Client: The target is a DUF1858 domain-containing protein from Thermotogota.

Target sequence: MRKVIEKIREDTTLKEIMEAHERLERALRKYGFDTCCAKMESLKDACKKKGLDVEKVLEDLNRIVEEINEEERIIREIESQFL

Starting minibinder: SKEKFLELLEILAKKFKKLEKTDDSDERIELLYEISDILERIIDALPFDEKEATEIKAMLRAIKEENIREVYNIIAEQIKKQ

The predicted pose of the binder on its target:
């Protein structure tokens, strides 16, 4: 059903991040990244263009990844019990 | 099990606490979607009758904070009965 989301790296493309989960897409849009026309761009390059610290952006995005994965783990355990 | 439901209730409570601290409307709507999605996914794992489950799911569709809080309370009460 839902895949475990892999840790985001600085070479991960905006496309990969936004397609992993809607929460990640919204986080990219909050930073002002161009998810429409420049989505093949790496996170590192997108951060450089915006003057953002890639390490801080990575920390924020990966905190979201951890939250999504933990929530999904618990929900899947609940779902498996009633199947 | 009841333990996993209680873990999930704790996660939901943290999201409600975050919602209380959040002023940005887009972030508030995102939190409400997160909470609603979790609540909707577990309704069928709880011993609600068909009428109750239908009513609860209908309340979640509008993504309104009042409705989502009420559904959380209904679900939390059901879990505690176990």
């Amino acid at each position: 059903m839902r895949k475990v989301i892999e840790k985001i790296r600085e070479d991960t493309t905006l496309k990969e991040i936004m397609e992993a989960h809607e929460r990640l897409e919204r986080a990219l849009r909050k930073y002002g990244f161009d998810t429409c026309c420049a989505k093949m761009e790496s996170l590192k390059d997108a951060c450089k263009k915006k003057g953002l610290d890639v390490e801080k952006v990575l920390e924020d995005l990966n905190r979201i990844v951890e939250e999504i994965n933990e929530e999904e783990r618990i929900i899947r355990e609940i779902e498996s019990q009633f199947l | 099990s009841k333990e996993k439901f209680l873990e999930l209730l704790e996660i939901l409570a943290k999201k409600f606490k975050k919602l209380e601290k959040t002023d940005d409307s887009d972030e508030r709507i995102e939190l409400l979607y997160e909470i609603s999605d979790i609540l909707e996914r577990i309704i069928d794992a709880l011993p609600f009758d068909e009428k109750e489950a239908t009513e609860i799911k209908a309340m979640l569709r509008a993504i309104k904070e009042e409705n989502i809080r009420e559904v959380y309370n209904i679900i939390a009460e059901q879990i505690k009965k176990q």

Consultant: All structures and effects on binding here are computed predictions, presumably reasonable but not measured.

Client: Does the I42N candidate bind less well than the starting design, our reference?

Consultant: Yes, far less well, in the prediction. Binder Ile42 rests against target Ile78, and with asparagine no reliable pose emerges. A polar amide probably suits that greasy surface poorly.

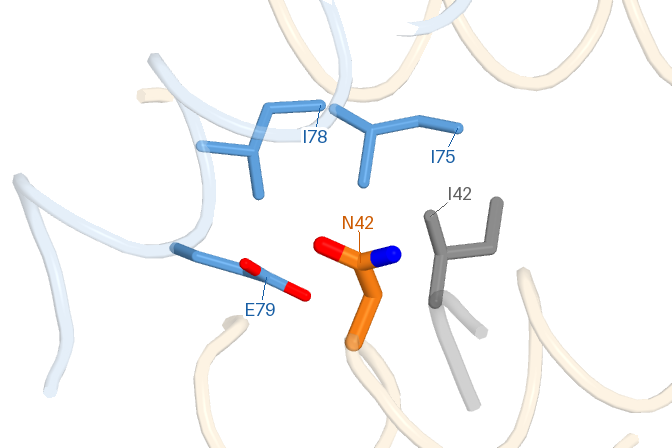
I42N, with the old side chain gray, the new one orange, and target Ile75, Ile78 and Glu79 blue. Dashes in these pictures mark polar contacts in a single prediction; the text follows the consensus of the predictions, so the two can differ.

Client: Does binding get worse or better with R41K?

Consultant: Worse, as modelled. Binder Arg41 forms salt bridges with target Glu72 and Glu79 and leans on Ile75. Lysine loses Glu79, perhaps through its shorter reach. Binder Ile38 and Ala45 also lose target Ile75 and Phe82, respectively.

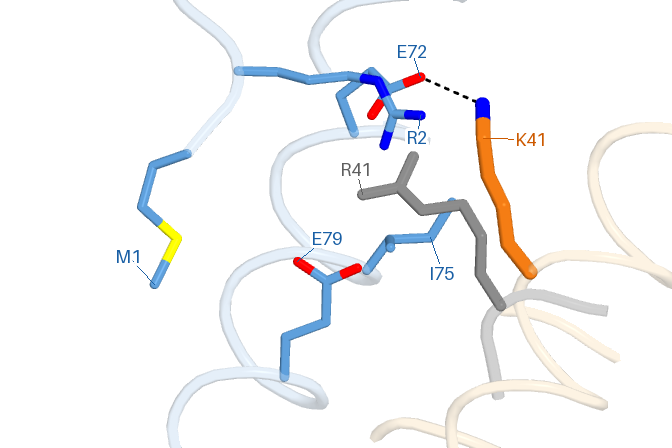
R41K beside target Arg2, Glu72, Ile75 and Glu79.

Client: Where does E30D with R41K land relative to the reference?

Consultant: Below it, by prediction. Binder Asp30 keeps the salt bridge to target Arg26 and adds Lys30, but gives up packing against Arg26. Binder Lys41 again misses target Glu79, so R41K may account for the decline.

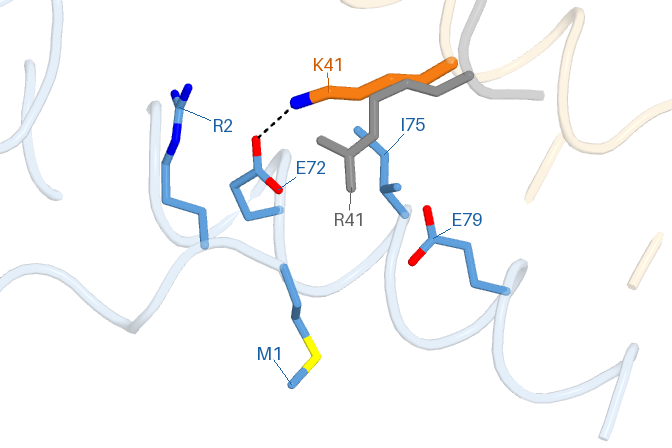
R41K with target Arg2, Glu72, Ile75 and Glu79.

Client: Does K4H with R41H raise, lower or preserve binding?

Consultant: It is predicted to preserve it, so the reference stays. Binder His4 trades a salt bridge with target Glu77 for a hydrogen bond to Gln81, and escapes the like charge of Arg73. Binder His41 replaces its salt bridges with a hydrogen bond to target Glu79, and avoids repulsion from Arg2. Gains and losses may cancel.

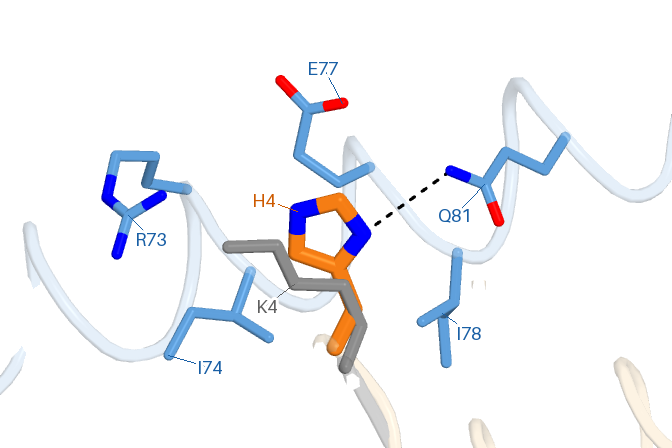
K4H near target Arg73, Glu77, Ile78 and Gln81.

Client: Would E34L with I42L bind more weakly or more strongly?

Consultant: Far more weakly, the prediction says. Binder Leu34 still touches target Arg23 but cannot form glutamate's salt bridge, while binder Leu42 only grazes target Ile78. Either loss could be responsible.

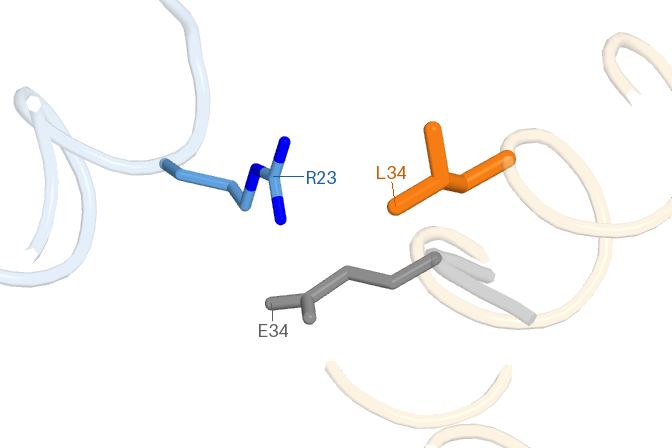
E34L beside target Arg23.

Client: Does R41W bind less well than the reference?

Consultant: Yes, less well, as computed. Tryptophan spreads over target Ile75, Ile78 and Glu79, but arginine's salt bridges vanish, and binder Ile38 and Ala45 lose target Ile75 and Phe82. The added bulk apparently does not compensate.

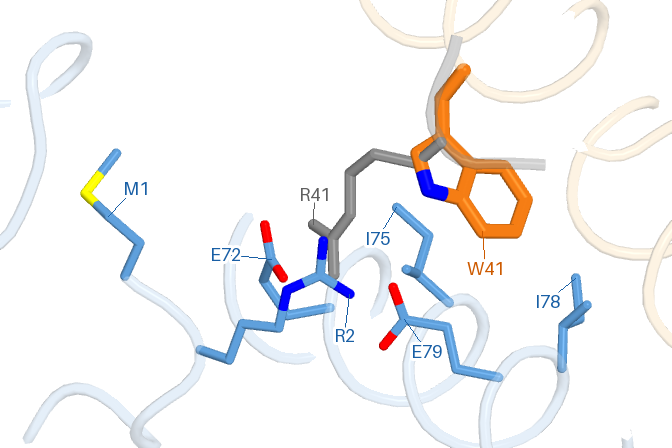
R41W among target Glu72, Ile75, Ile78 and Glu79.

Client: Is binding worse or better with L8T and I42F?

Consultant: Much worse, by prediction. In the reference, binder Leu8 and Ile42 cover target Ile74, Ile75 and Ile78; this candidate has no dependable pose. Threonine may be too small and polar, or phenylalanine too bulky.

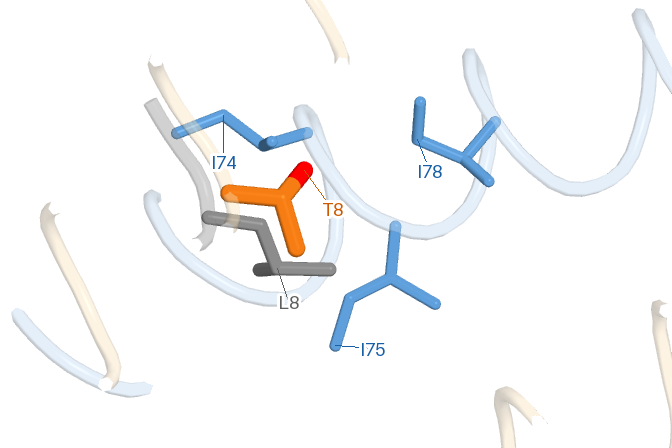
L8T with target Ile74, Ile75 and Ile78.

Client: Where does R41N land?

Consultant: Below the reference in predicted binding. Asparagine hydrogen-bonds to target Arg2 and still touches Ile75, but the salt bridges to Glu72 and Glu79 are gone. As with tryptophan, binder Ile38 and Ala45 lose packing, which may contribute.

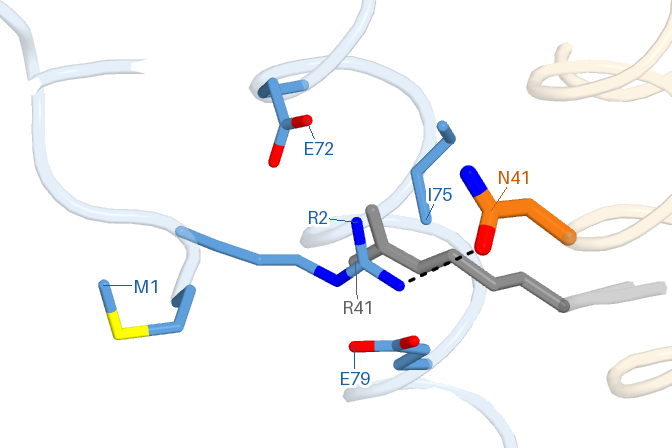
R41N near target Arg2, Glu72, Ile75 and Glu79.

Client: Does K4P raise, lower or preserve binding?

Consultant: It raises predicted binding, and this candidate becomes the reference. Proline keeps lysine's packing against target Glu77 and Ile78, loses the Glu77 salt bridge, and removes a positive charge near Arg73. Binder Glu7 also gains target Ile74. Relief of repulsion may help, and proline is often tolerated this near a helix's start.

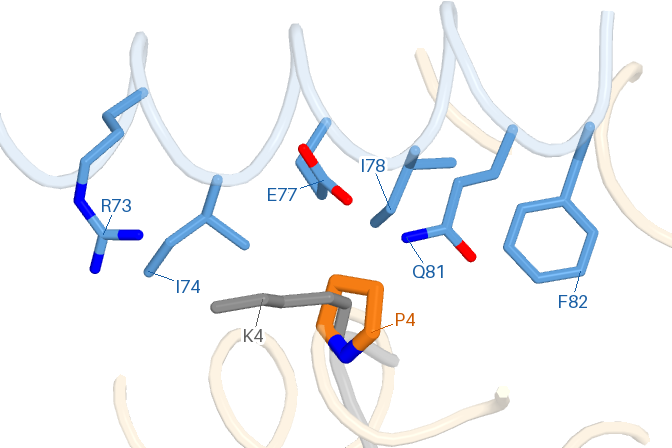
K4P beside target Arg73, Ile74, Glu77 and Ile78.

Client: Would adding L8F and D44N make binding weaker or stronger?

Consultant: Far weaker, as modelled. Binder Phe8 meets target Ile78 instead of Ile74 and Ile75, while binder position 44 only brushes target Leu83 either way. Losing leucine's fit is the likelier cause, despite new contacts elsewhere, though neither edit is tested alone.

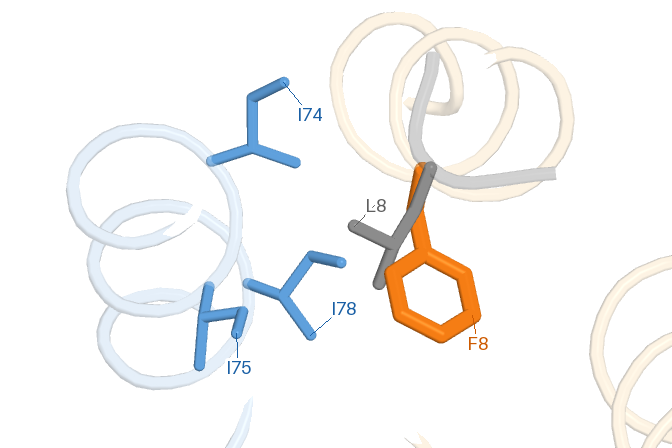
L8F with target Ile74, Ile75 and Ile78.

Client: Does F5W with I11E bind less well than the reference?

Consultant: Yes, it is expected to, and the pose changes. Binder Phe5 lies against target Ile78 and Phe82, whereas tryptophan touches and hydrogen-bonds to Glu71. Binder Ile11 touches target Glu70 and Glu71, whereas glutamate finds no lasting partner. Bulk or charge repulsion could drive the shift.

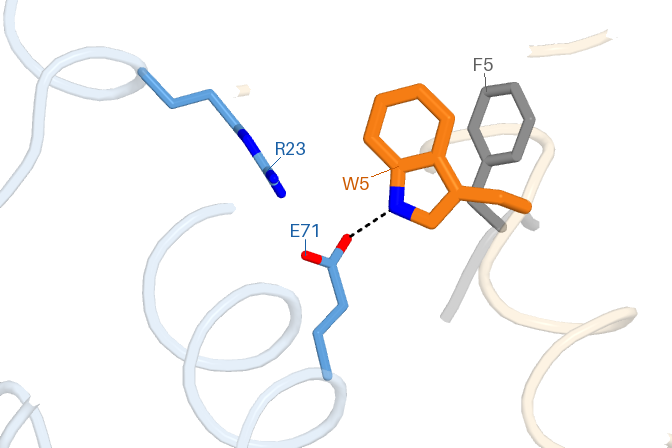
F5W near target Arg23 and Glu71, with the old binder laid onto the new pose.

Client: Does binding get worse or better with I38L and A45Y?

Consultant: Better, by prediction, and both edits join the reference. Binder Leu38 keeps target Glu71 and Ile75. Further along the second helix, Ala45 touches only target Leu83, whereas tyrosine spans Ile78, Glu79 and Phe82. That coverage may outweigh binder Arg41 losing target Glu79 and binder Ile42 losing target Ile78, but neither edit can take sole credit.

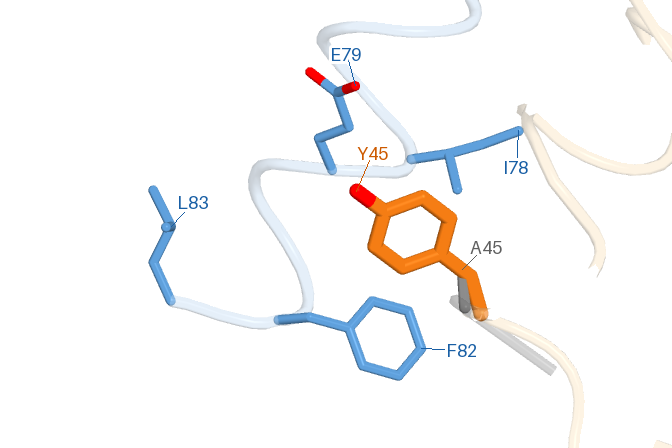
A45Y among target Ile78, Glu79, Phe82 and Leu83.

Client: Where does E30D with K81A land?

Consultant: On par, as computed, so the reference stays. Binder Asp30 keeps the salt bridge to target Lys30 and swaps packing against Arg26 for a salt bridge. Binder position 81, on the fourth helix, has no lasting target contact either way.

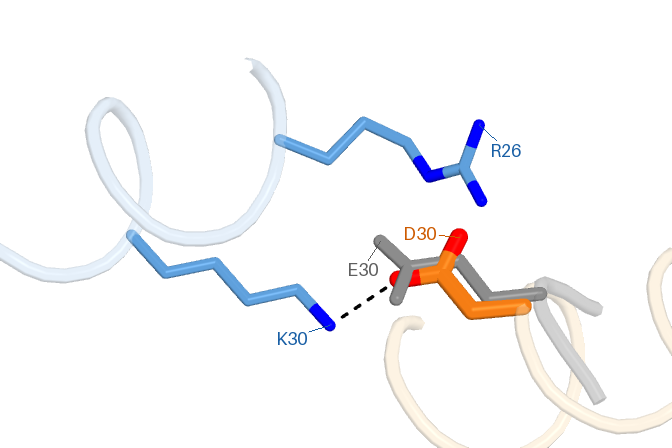
E30D beside target Arg26 and Lys30.

Client: Does P4K with P47K raise, lower or preserve binding?

Consultant: It lowers predicted binding. Binder Lys4 regains its salt bridge to target Glu77 but again approaches Arg73, and binder Glu7 loses target Ile74. Binder position 47, in a loop, makes no stable contact before or after. This fits a preference for Pro4, though the loop edit may matter too.

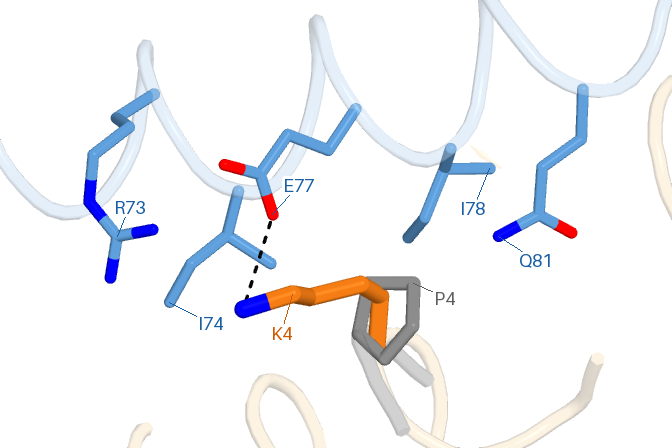
P4K near target Arg73, Ile74, Glu77 and Ile78.

Client: Would E27Y with R41H bind more weakly or more strongly?

Consultant: More weakly, as modelled. Binder Tyr27 loses glutamate's faint touch on target Lys30. Binder His41 keeps target Ile75 but loses the Glu72 salt bridge, this time with no hydrogen bond to Glu79. That may explain the drop, though histidine is never tested alone.

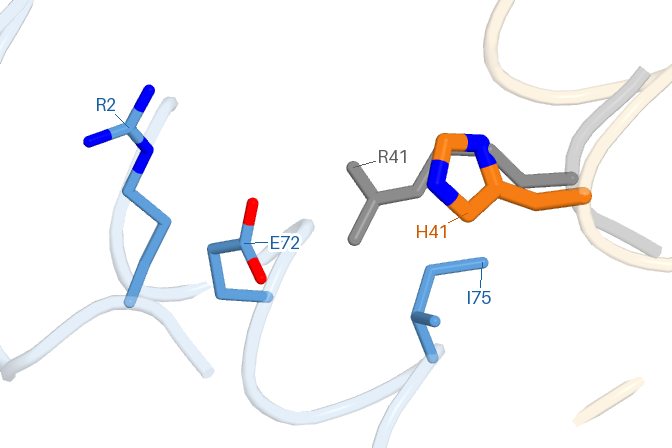
R41H with target Arg2, Glu72 and Ile75.

Client: Does F5Y with I79V bind less well than the reference?

Consultant: No, about as well, by prediction, and neither edit is kept. Binder Tyr5 rests on target Ile78 as phenylalanine does, and binder position 79 has no lasting target contact. Binder Ile42 regains target Ile78 while binder Ile11 loses target Ile74, perhaps an even trade.

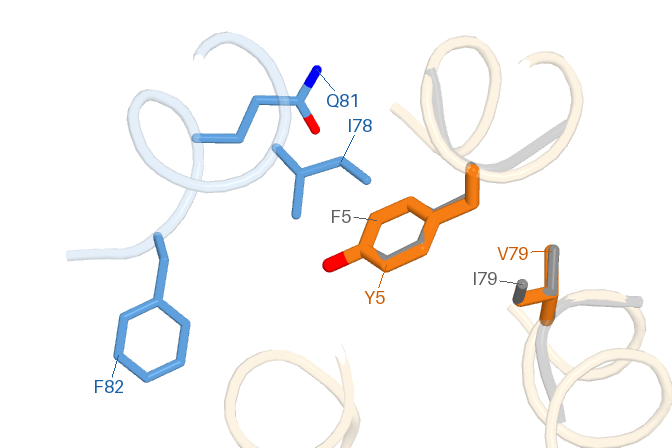
F5Y and I79V, with target Ile78, Gln81 and Phe82.

Client: Which design is best overall?

Consultant: The one carrying K4P, I38L and A45Y. It is predicted to bind far better than the start, with a confidently modelled interface.

Final sequence: SKEPFLELLEILAKKFKKLEKTDDSDERIELLYEISDLLERIIDYLPFDEKEATEIKAMLRAIKEENIREVYNIIAEQIKKQ

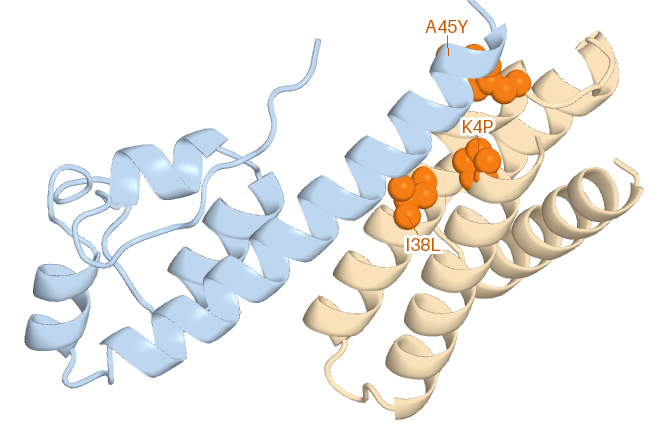
The final complex, with the target pale blue, the binder pale orange, and the side chains changed by K4P, I38L and A45Y as orange spheres.

Client: What does this target want from a binder?

Consultant: The predictions favor hydrophobic cover over target Ile74, Ile75, Ile78 and Phe82. The binder's first helix supplies Pro4, Leu8, Ile11 and phenylalanine or tyrosine at 5; its second supplies Leu38 and Tyr45. Around that patch they favor complementary charges: an acid at binder position 30 for target Arg26 and Lys30, and binder Glu34, Lys15 and Arg41 for target Arg23, Glu71 and Glu72, respectively.

On the binder, they disfavor lysine at 4, asparagine at 42, and lysine, asparagine or tryptophan at 41. Every candidate replacing Leu8 or Ile42 fares far worse, though mostly with paired edits, so the predictions favor keeping both.